Designing a minibinder against a Streptomyces HNH endonuclease motif protein

The binder covers a surface of a Streptomyces protein containing an HNH endonuclease signature motif. That surface takes in a loop near the N-terminus, the helix and strands that follow, and a second helix.

Target sequence: MTRGRKEPPLHRLLDKTAFDTDTGCWQWTASRTPGGYGSVRMPGIANNAHRALYSLMVGPLPPNLHLDHLCRNRLCVNPDHLEPVSQAENNRRAGAARTHCKYGHEYTPDNTYRRKGRGRECRECLRTRSRERYRATRATTEVRSP

Starting binder, 68 residues: MSKKKMEEVLKEMLDNPKEVIDSVGKFTEENLDELEEMVKSGEVKMSEEDALDALANIRVLFKALAKR

Predicted complex (target, then binder):
């Protein structure tokens, strides 16, 4: 009979977690931080539910690493939906989203021009080059008498 | 599920809980009862405290997985 024992930390976290079979997410059902993350009081482990559960189920998480929610659900504590990343990697992932051209313009359908055999081009960049050519032409040619 | 496999799950529950989620999801109520008896009888090669903690974790995980 296990009655009368203090529940281990992992048990306490899982007891506040609901499994969502549609998404595979493990939804935290208790206290939340203002930032929308699960909140816990587990000294020596973590103050966020997803960090605490990851630390207990997978292994210790160095304090300088972030856990990126691959599912984009901040209340998810499923370790399979969490990836430890450095700040540099987190920054690189944001820049490598590949939804933007090298000058930062988004590849929306309206901003995407496709040429056979050339792949994707950014229409905003094409417009910018056209404006620059126009200005350069004006700058290099003096106004002539009609 | 065999007693050998259930003992492996019990031992791994403290060290690598993520690795045994699928196995716990395959447990029956009878498997949990048998595992509890293995712990109470001292049949498993674990400290009593560790075995009881692992069992508590397995029970809550089984309950959560059975709902889904």
């Amino acid at each position: 009979m296990t009655r009368g024992r203090k529940e281990p930390p992992l048990h306490r976290l899982l007891d506040k977690t609901a499994f969502d079979t549609d998404t595979g997410c493990w939804q935290w059902t208790a206290s939340r931080t203002p930032g929308g993350y699960g909140s816990v009081r587990m000294p020596g482990i973590a103050n966020n539910a997803h960090r605490a559960l990851y630390s207990l189920m997978v292994g210790p998480l160095p304090p300088n690493l972030h856990l990126d929610h691959l599912c984009r659900n901040r209340l998810c504590v499923n370790p399979d939906h969490l990836e430890p990343v450095s700040q540099a990697e987190n920054n690189r992932r944001a820049g490598a989203a590949r939804t933007h051209c090298k000058y930062g313009h988004e590849y929306t359908p309206d901003n995407t021009y496709r040429r056979k055999g050339r792949g994707r081009e950014c229409r905003e960049c094409l417009r910018t080059r056209s404006r620059e050519r126009y200005r350069a032409t004006r700058a290099t040619t003096e106004v002539r008498s009609p | 599920m065999s007693k050998k496999k259930m003992e492996e799950v019990l031992k791994e529950m403290l060290d690598n809980p993520k690795e045994v989620i699928d196995s716990v999801g395959k447990f029956t109520e009878e498997n949990l009862d048998e595992l509890e008896e293995m712990v109470k009888s001292g049949e498993v090669k674990m400290s009593e405290e560790d075995a009881l903690d692992a069992l508590a974790n397995i029970r809550v995980l089984f309950k959560a997985l059975a709902k889904r």

At the start, the binder's fourth helix runs from the target's R5 and P8, past L10, H11 and L14, to F19. Its second helix lies against the target's W26, M57, V58 and D80. Nothing here is measured in a lab: the structures are predicted, and each outcome is judged from the modelled interface. All substitutions are in the binder, and each design is made from and compared with the parent, the best design so far.

1. What happens when D53→E and R59→F are made in the fourth helix? Computed binding goes down sharply, and no reliable pose emerges. In the parent, D53 forms a salt bridge with the target's R5 and rests on P8, while R59 has no lasting contact. Glutamate keeps the charge but may reach too far, though either substitution could be responsible.

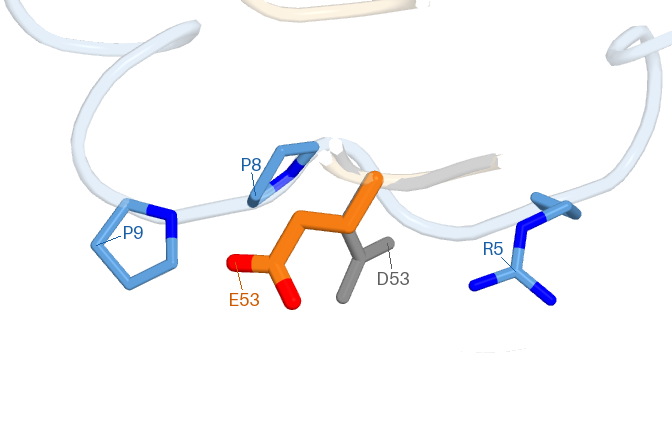
D53→E, laid onto the parent's pose near the target's R5, P8 and P9, with the old side chain gray, the new one orange and target residues blue. Here and below, any dashes link polar atoms that lie close in one sampled model; only those that persist from model to model count as bonds in the text.

2. How does the binder fare with M38→R in the third helix and N57→Y in the fourth? Computed binding falls a long way, leaving the binder's placement uncertain. M38 has no regular partner, but N57 sits against the target's L10 and hydrogen-bonds to the backbone of H11. A tyrosine ring probably cannot stand in for that small amide, although this pair does not isolate it.

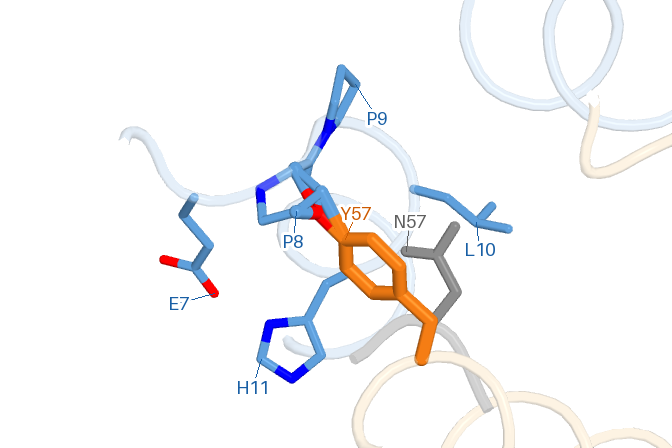
N57→Y beside the target's E7, P8, P9, L10 and H11.

3. What follows from N16→I in a loop and E49→D in the fourth helix? There is a large drop in computed binding, with no dependable pose. The parent's N16 only grazes the target's M57, and E49 only grazes R5. Such faint contacts do not explain the loss.

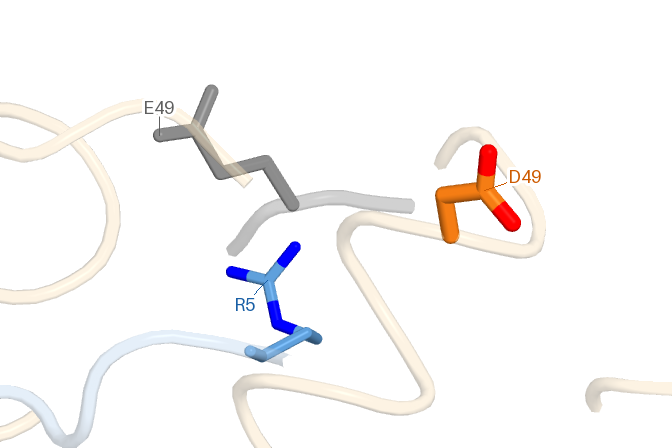
E49→D, laid onto the parent's pose beside the target's R5.

4. What is the effect of A56→L with L65→A, both in the fourth helix? Computed binding goes far down, and the complex cannot be modelled with confidence. In the parent, A56 lies against the target's P8 and L65 against F19. Leucine may crowd the first site while alanine gives up packing at the second, but their effects cannot be separated.

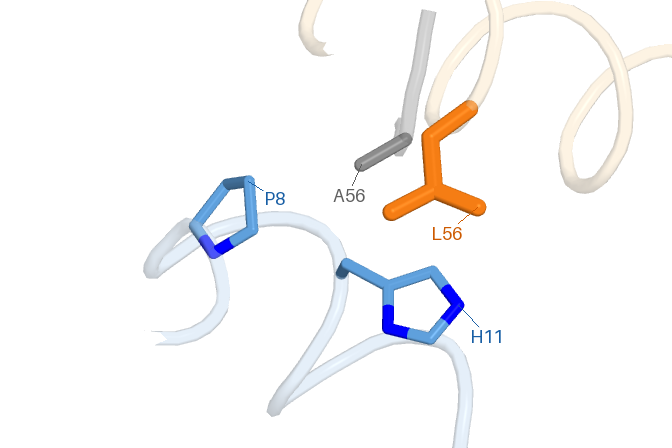
A56→L beside the target's P8 and H11.

5. What does E49→D do together with V60→G in the fourth helix? Computed binding goes up, and this design becomes the parent. Where E49 hardly met the target's R5, D49 makes both a salt bridge and a backbone hydrogen bond to it. V60 rested on the target's H11, L14 and D15, whereas G60 just brushes the first two. Removing the side chain may let the helix settle closer: A56 now meets the target's H11, and A64 and K67 hydrogen-bond to the backbones of F19 and D15, respectively. Neither substitution can take the credit alone.

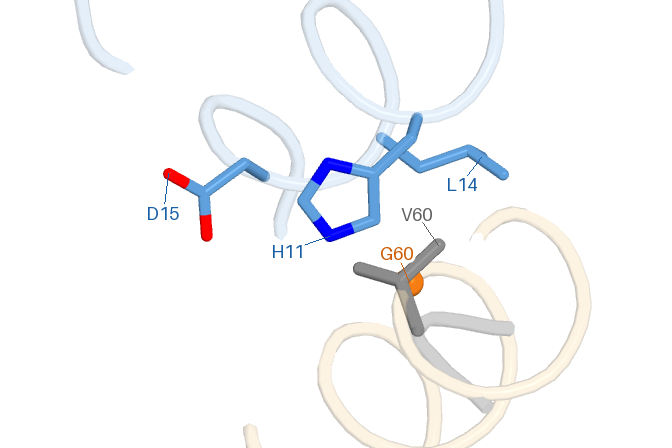
V60→G beside the target's H11, L14 and D15.

6. How do D49→Y and G60→W compare with this parent? They bring computed binding down. Y49 trades the bonds with the target's R5 for packing on P8. W60 reaches well beyond glycine, lying against the target's L14, T17 and W26 and hydrogen-bonding to the T17 backbone. The pose shifts, however, and the binder's P17, K18 and I21 lose contacts with the target's M57, D80 and W26, respectively. The new packing seems to come at the second helix's expense.

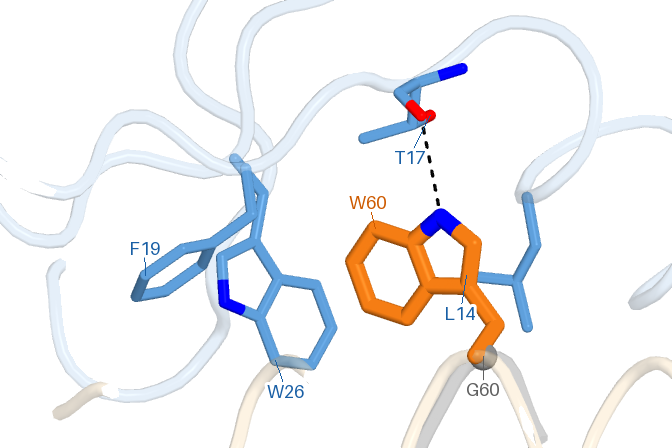
G60→W, with the old binder laid onto the new pose, near the target's L14, T17, F19 and W26.

7. What comes of pairing D49→S with D53→Y? Computed binding goes down steeply. Both salt bridges to the target's R5 disappear, as S49 makes no lasting contact and Y53 keeps only the packing on P8. The binder moves, with L52 leaving the target's R5, A56 leaving H11 and A64 losing its backbone bond to F19. The arginine probably needs at least one acidic partner.

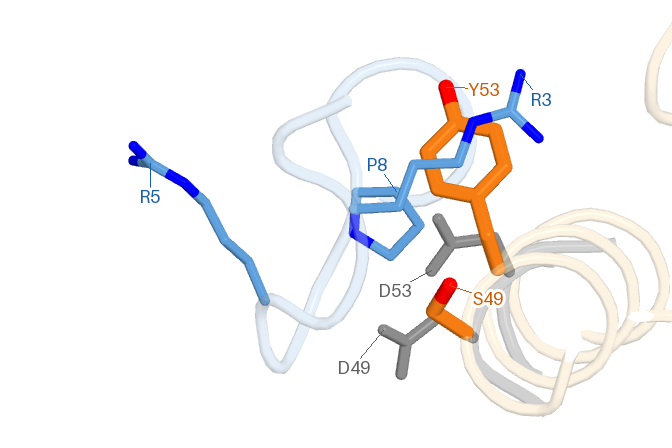
D53→Y and D49→S beside the target's R3, R5 and P8.

8. What does N57→Y do by itself? It sends computed binding far down, with no trustworthy pose. The parent's N57 fits against the target's P8 and L10 while hydrogen-bonding to the H11 backbone. This substitution alone is enough for a large loss, probably because the site suits a compact polar group.

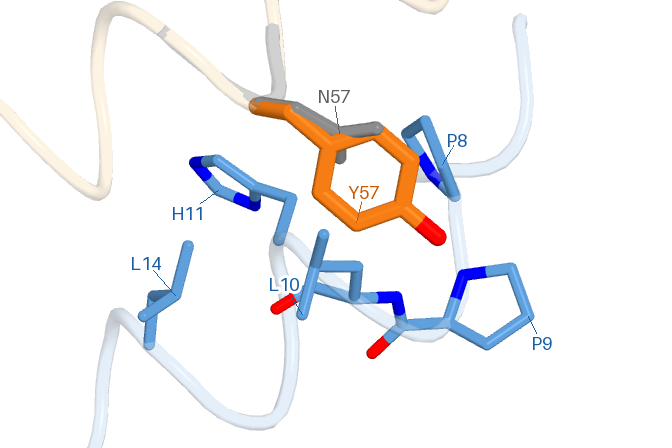
N57→Y, laid onto the parent's pose near the target's P8, P9, L10, H11 and L14.

9. And N57→H, combined with L65→I? The fall in computed binding is large, and the binder's position is unresolved. Histidine can form hydrogen bonds, but its ring may not reproduce the fit of N57 against the target's P8, L10 and H11. Branching closer to the backbone at position 65 could also disturb packing on the target's F19, so the cause remains open.

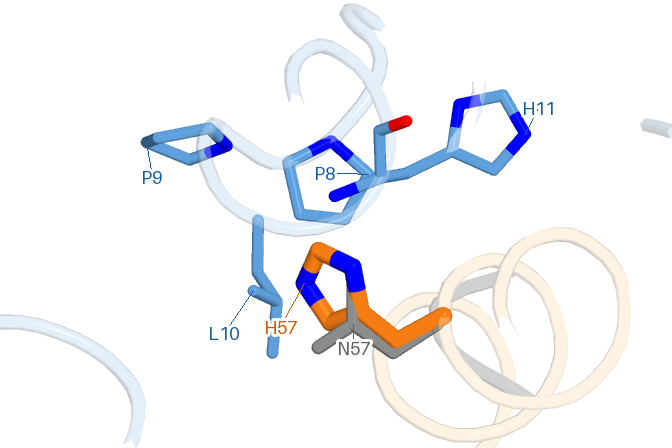
N57→H, laid onto the parent's pose near the target's P8, P9, L10 and H11.

10. What happens with D49→S alone? Computed binding holds about level, and the parent stays. S49 keeps the backbone hydrogen bond to the target's R5 but loses the salt bridge. That bridge therefore looks dispensable, which suggests that the loss in design 7 comes from D53→Y, alone or in combination.

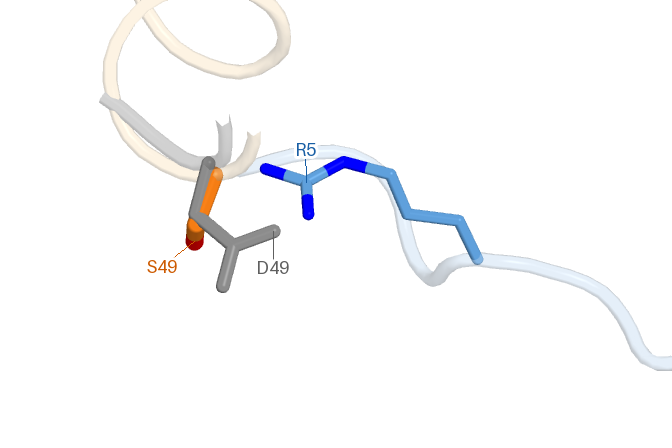
D49→S beside the target's R5.

11. Where do D53→H and G60→D lead? Computed binding drops heavily, and no convincing pose is found. Histidine removes the acid that pairs with the target's R5 and rests on P8. Aspartate adds bulk and charge where glycine skims the target's H11 and L14, close to the acidic D15. Either could plausibly be costly.

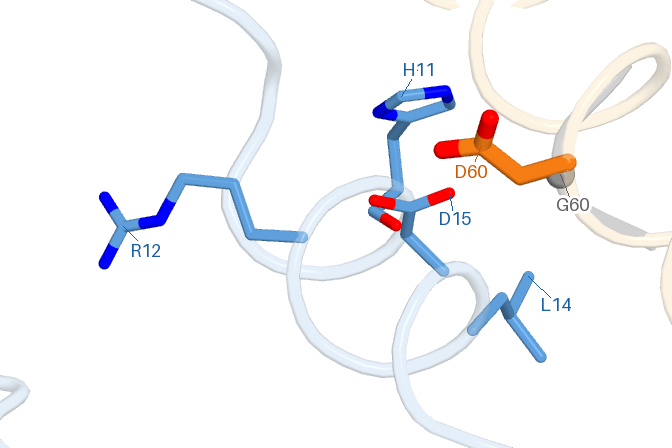
G60→D, laid onto the parent's pose near the target's H11, R12, L14 and D15.

12. What results from A64→K and L65→A, late in the fourth helix? Computed binding is essentially unchanged, so neither is kept. A64 touches the target's F19 and shares a backbone hydrogen bond with it. K64 instead stretches across L14, T17, F19 and W26, hydrogen-bonding to T17 and the L14 backbone. The binder's K18 and L61 gain contacts too, but A65 and L61 leave the target's F19, and K67 leaves D15 and A18. Gains and losses may cancel.

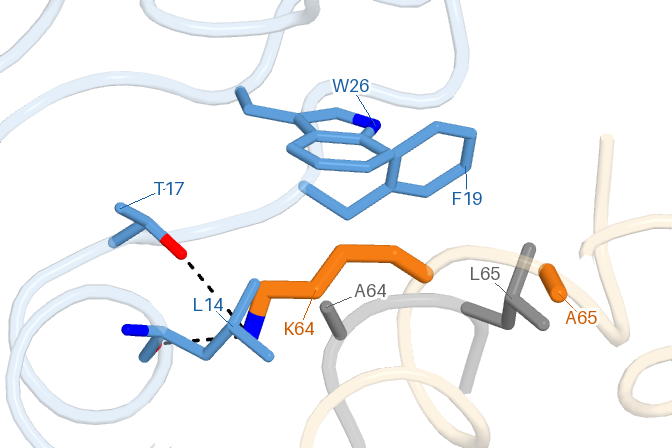
A64→K and L65→A, with the old binder laid onto the new pose, near the target's L14, T17, F19 and W26.

13. What about I21→V in the second helix, along with D49→E? Up goes computed binding, making this design the parent. The shorter V21 keeps isoleucine's contact with the target's W26 but not with M57. E49, the starting residue restored, only just reaches the target's R5, and the binder's L61 comes off F19. These contacts do not explain the gain, and neither substitution is isolated.

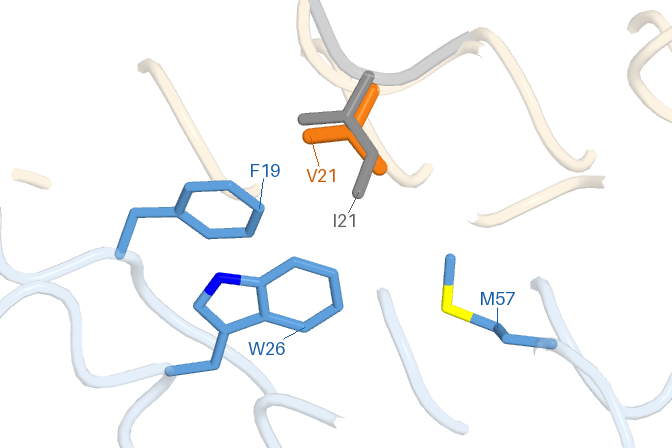
I21→V beside the target's F19, W26 and M57.

14. How does A64→L perform on its own? Computed binding goes up, and the substitution is carried forward. Alanine meets only the target's F19, while leucine covers T17, A18, F19 and W26 without keeping the backbone hydrogen bond. The binder's L61 gains the target's W26, and K18 shifts its packing from M57 to V58. K67 loses its bond to the target's D15, and R68 leaves T21. Burying more of this aromatic patch likely outweighs those losses.

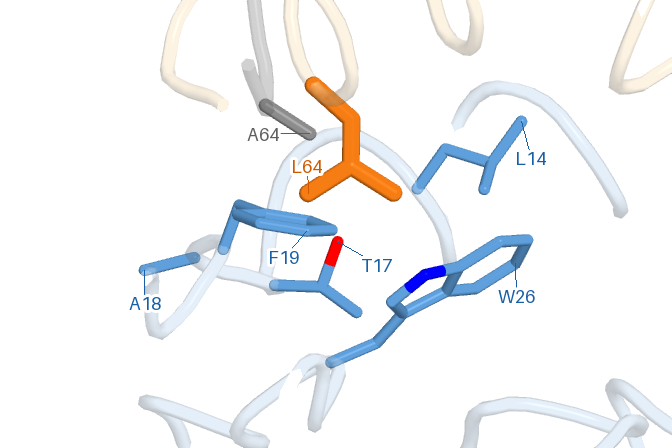
A64→L beside the target's L14, T17, A18, F19 and W26.

15. What do K18→W and A56→N bring? Computed binding stays much the same, as does the choice of parent. W18 keeps the backbone bond to the target's M57 and spreads over W26, M57, V58, P79 and D80, but gives up the D80 salt bridge. N56 touches the target's P8 and H11, as alanine does. The binder's L61 moves from the target's W26 to M57, V21 leaves W26, and L52 leaves R5. The tryptophan's extra packing may merely offset what is lost.

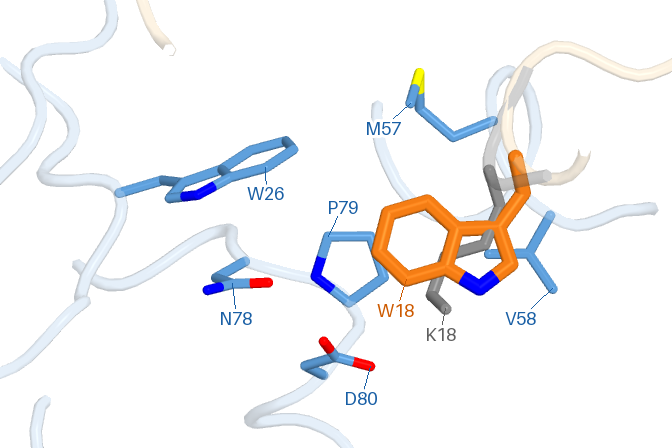
K18→W beside the target's W26, M57, V58, N78, P79 and D80.

16. What is the outcome of L52→E with N57→Y? Computed binding goes down by a wide margin. L52 lies along the target's R5, but E52 makes no lasting contact despite its complementary charge. Y57 rests on the target's P8, L10 and H11 without asparagine's bond to the H11 backbone. Design 8 suggests that the tyrosine could account for the loss.

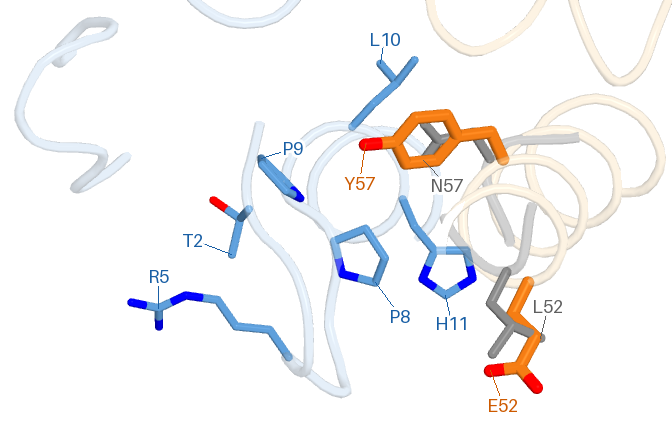
N57→Y and L52→E beside the target's T2, R5, P8, P9, L10 and H11.

17. How does E49→Y fare alongside N57→Y? Computed binding falls sharply, and the pose is too uncertain to read. In this parent, E49 makes a backbone hydrogen bond to the target's R5, and N57 engages L10 and the H11 backbone. Replacing the asparagine is the likelier cause, though Y49 may contribute.

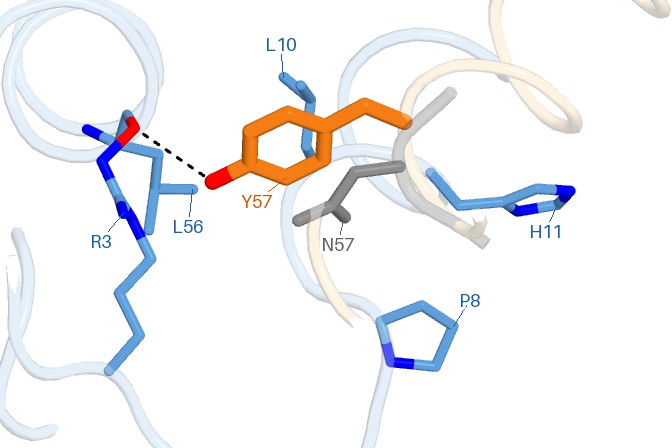
N57→Y beside the target's R3, P8, L10, H11 and L56.

The best overall is design 14, which differs from the start by I21→V, V60→G and A64→L. Its computed binding is far higher than the starting binder's, and its interface is predicted with confidence.

Final sequence: MSKKKMEEVLKEMLDNPKEVVDSVGKFTEENLDELEEMVKSGEVKMSEEDALDALANIRGLFKLLAKR

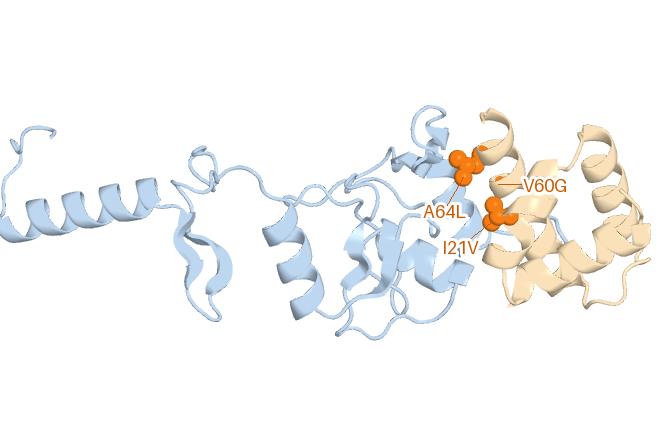
The final complex, with the target pale blue, the binder pale orange and side chains that differ from the start as orange spheres.

The predictions favor a fourth helix with small polar residues facing the target's N-terminal region. Binder D53 pairs with the target's R5, supported by L52, and binder N57 hydrogen-bonds to the H11 backbone. Every design replacing D53 or N57 loses heavily in computed binding, though only N57→Y is tested alone. Position 49 is more forgiving and needs no salt bridge.

Further along, the predictions favor little bulk at positions 56 and 60, followed by leucines at 61 and 64 that together cover the target's L14, T17, A18, F19 and W26. On the second helix, they favor keeping P17 against the target's L10 and M57, K18 against M57 and D80, and a modest hydrophobic residue at 21 against W26. They argue against rings at binder positions 53 and 57 and, less certainly because other substitutions come along, against leucine at 56, tryptophan or aspartate at 60, and tyrosine at 49.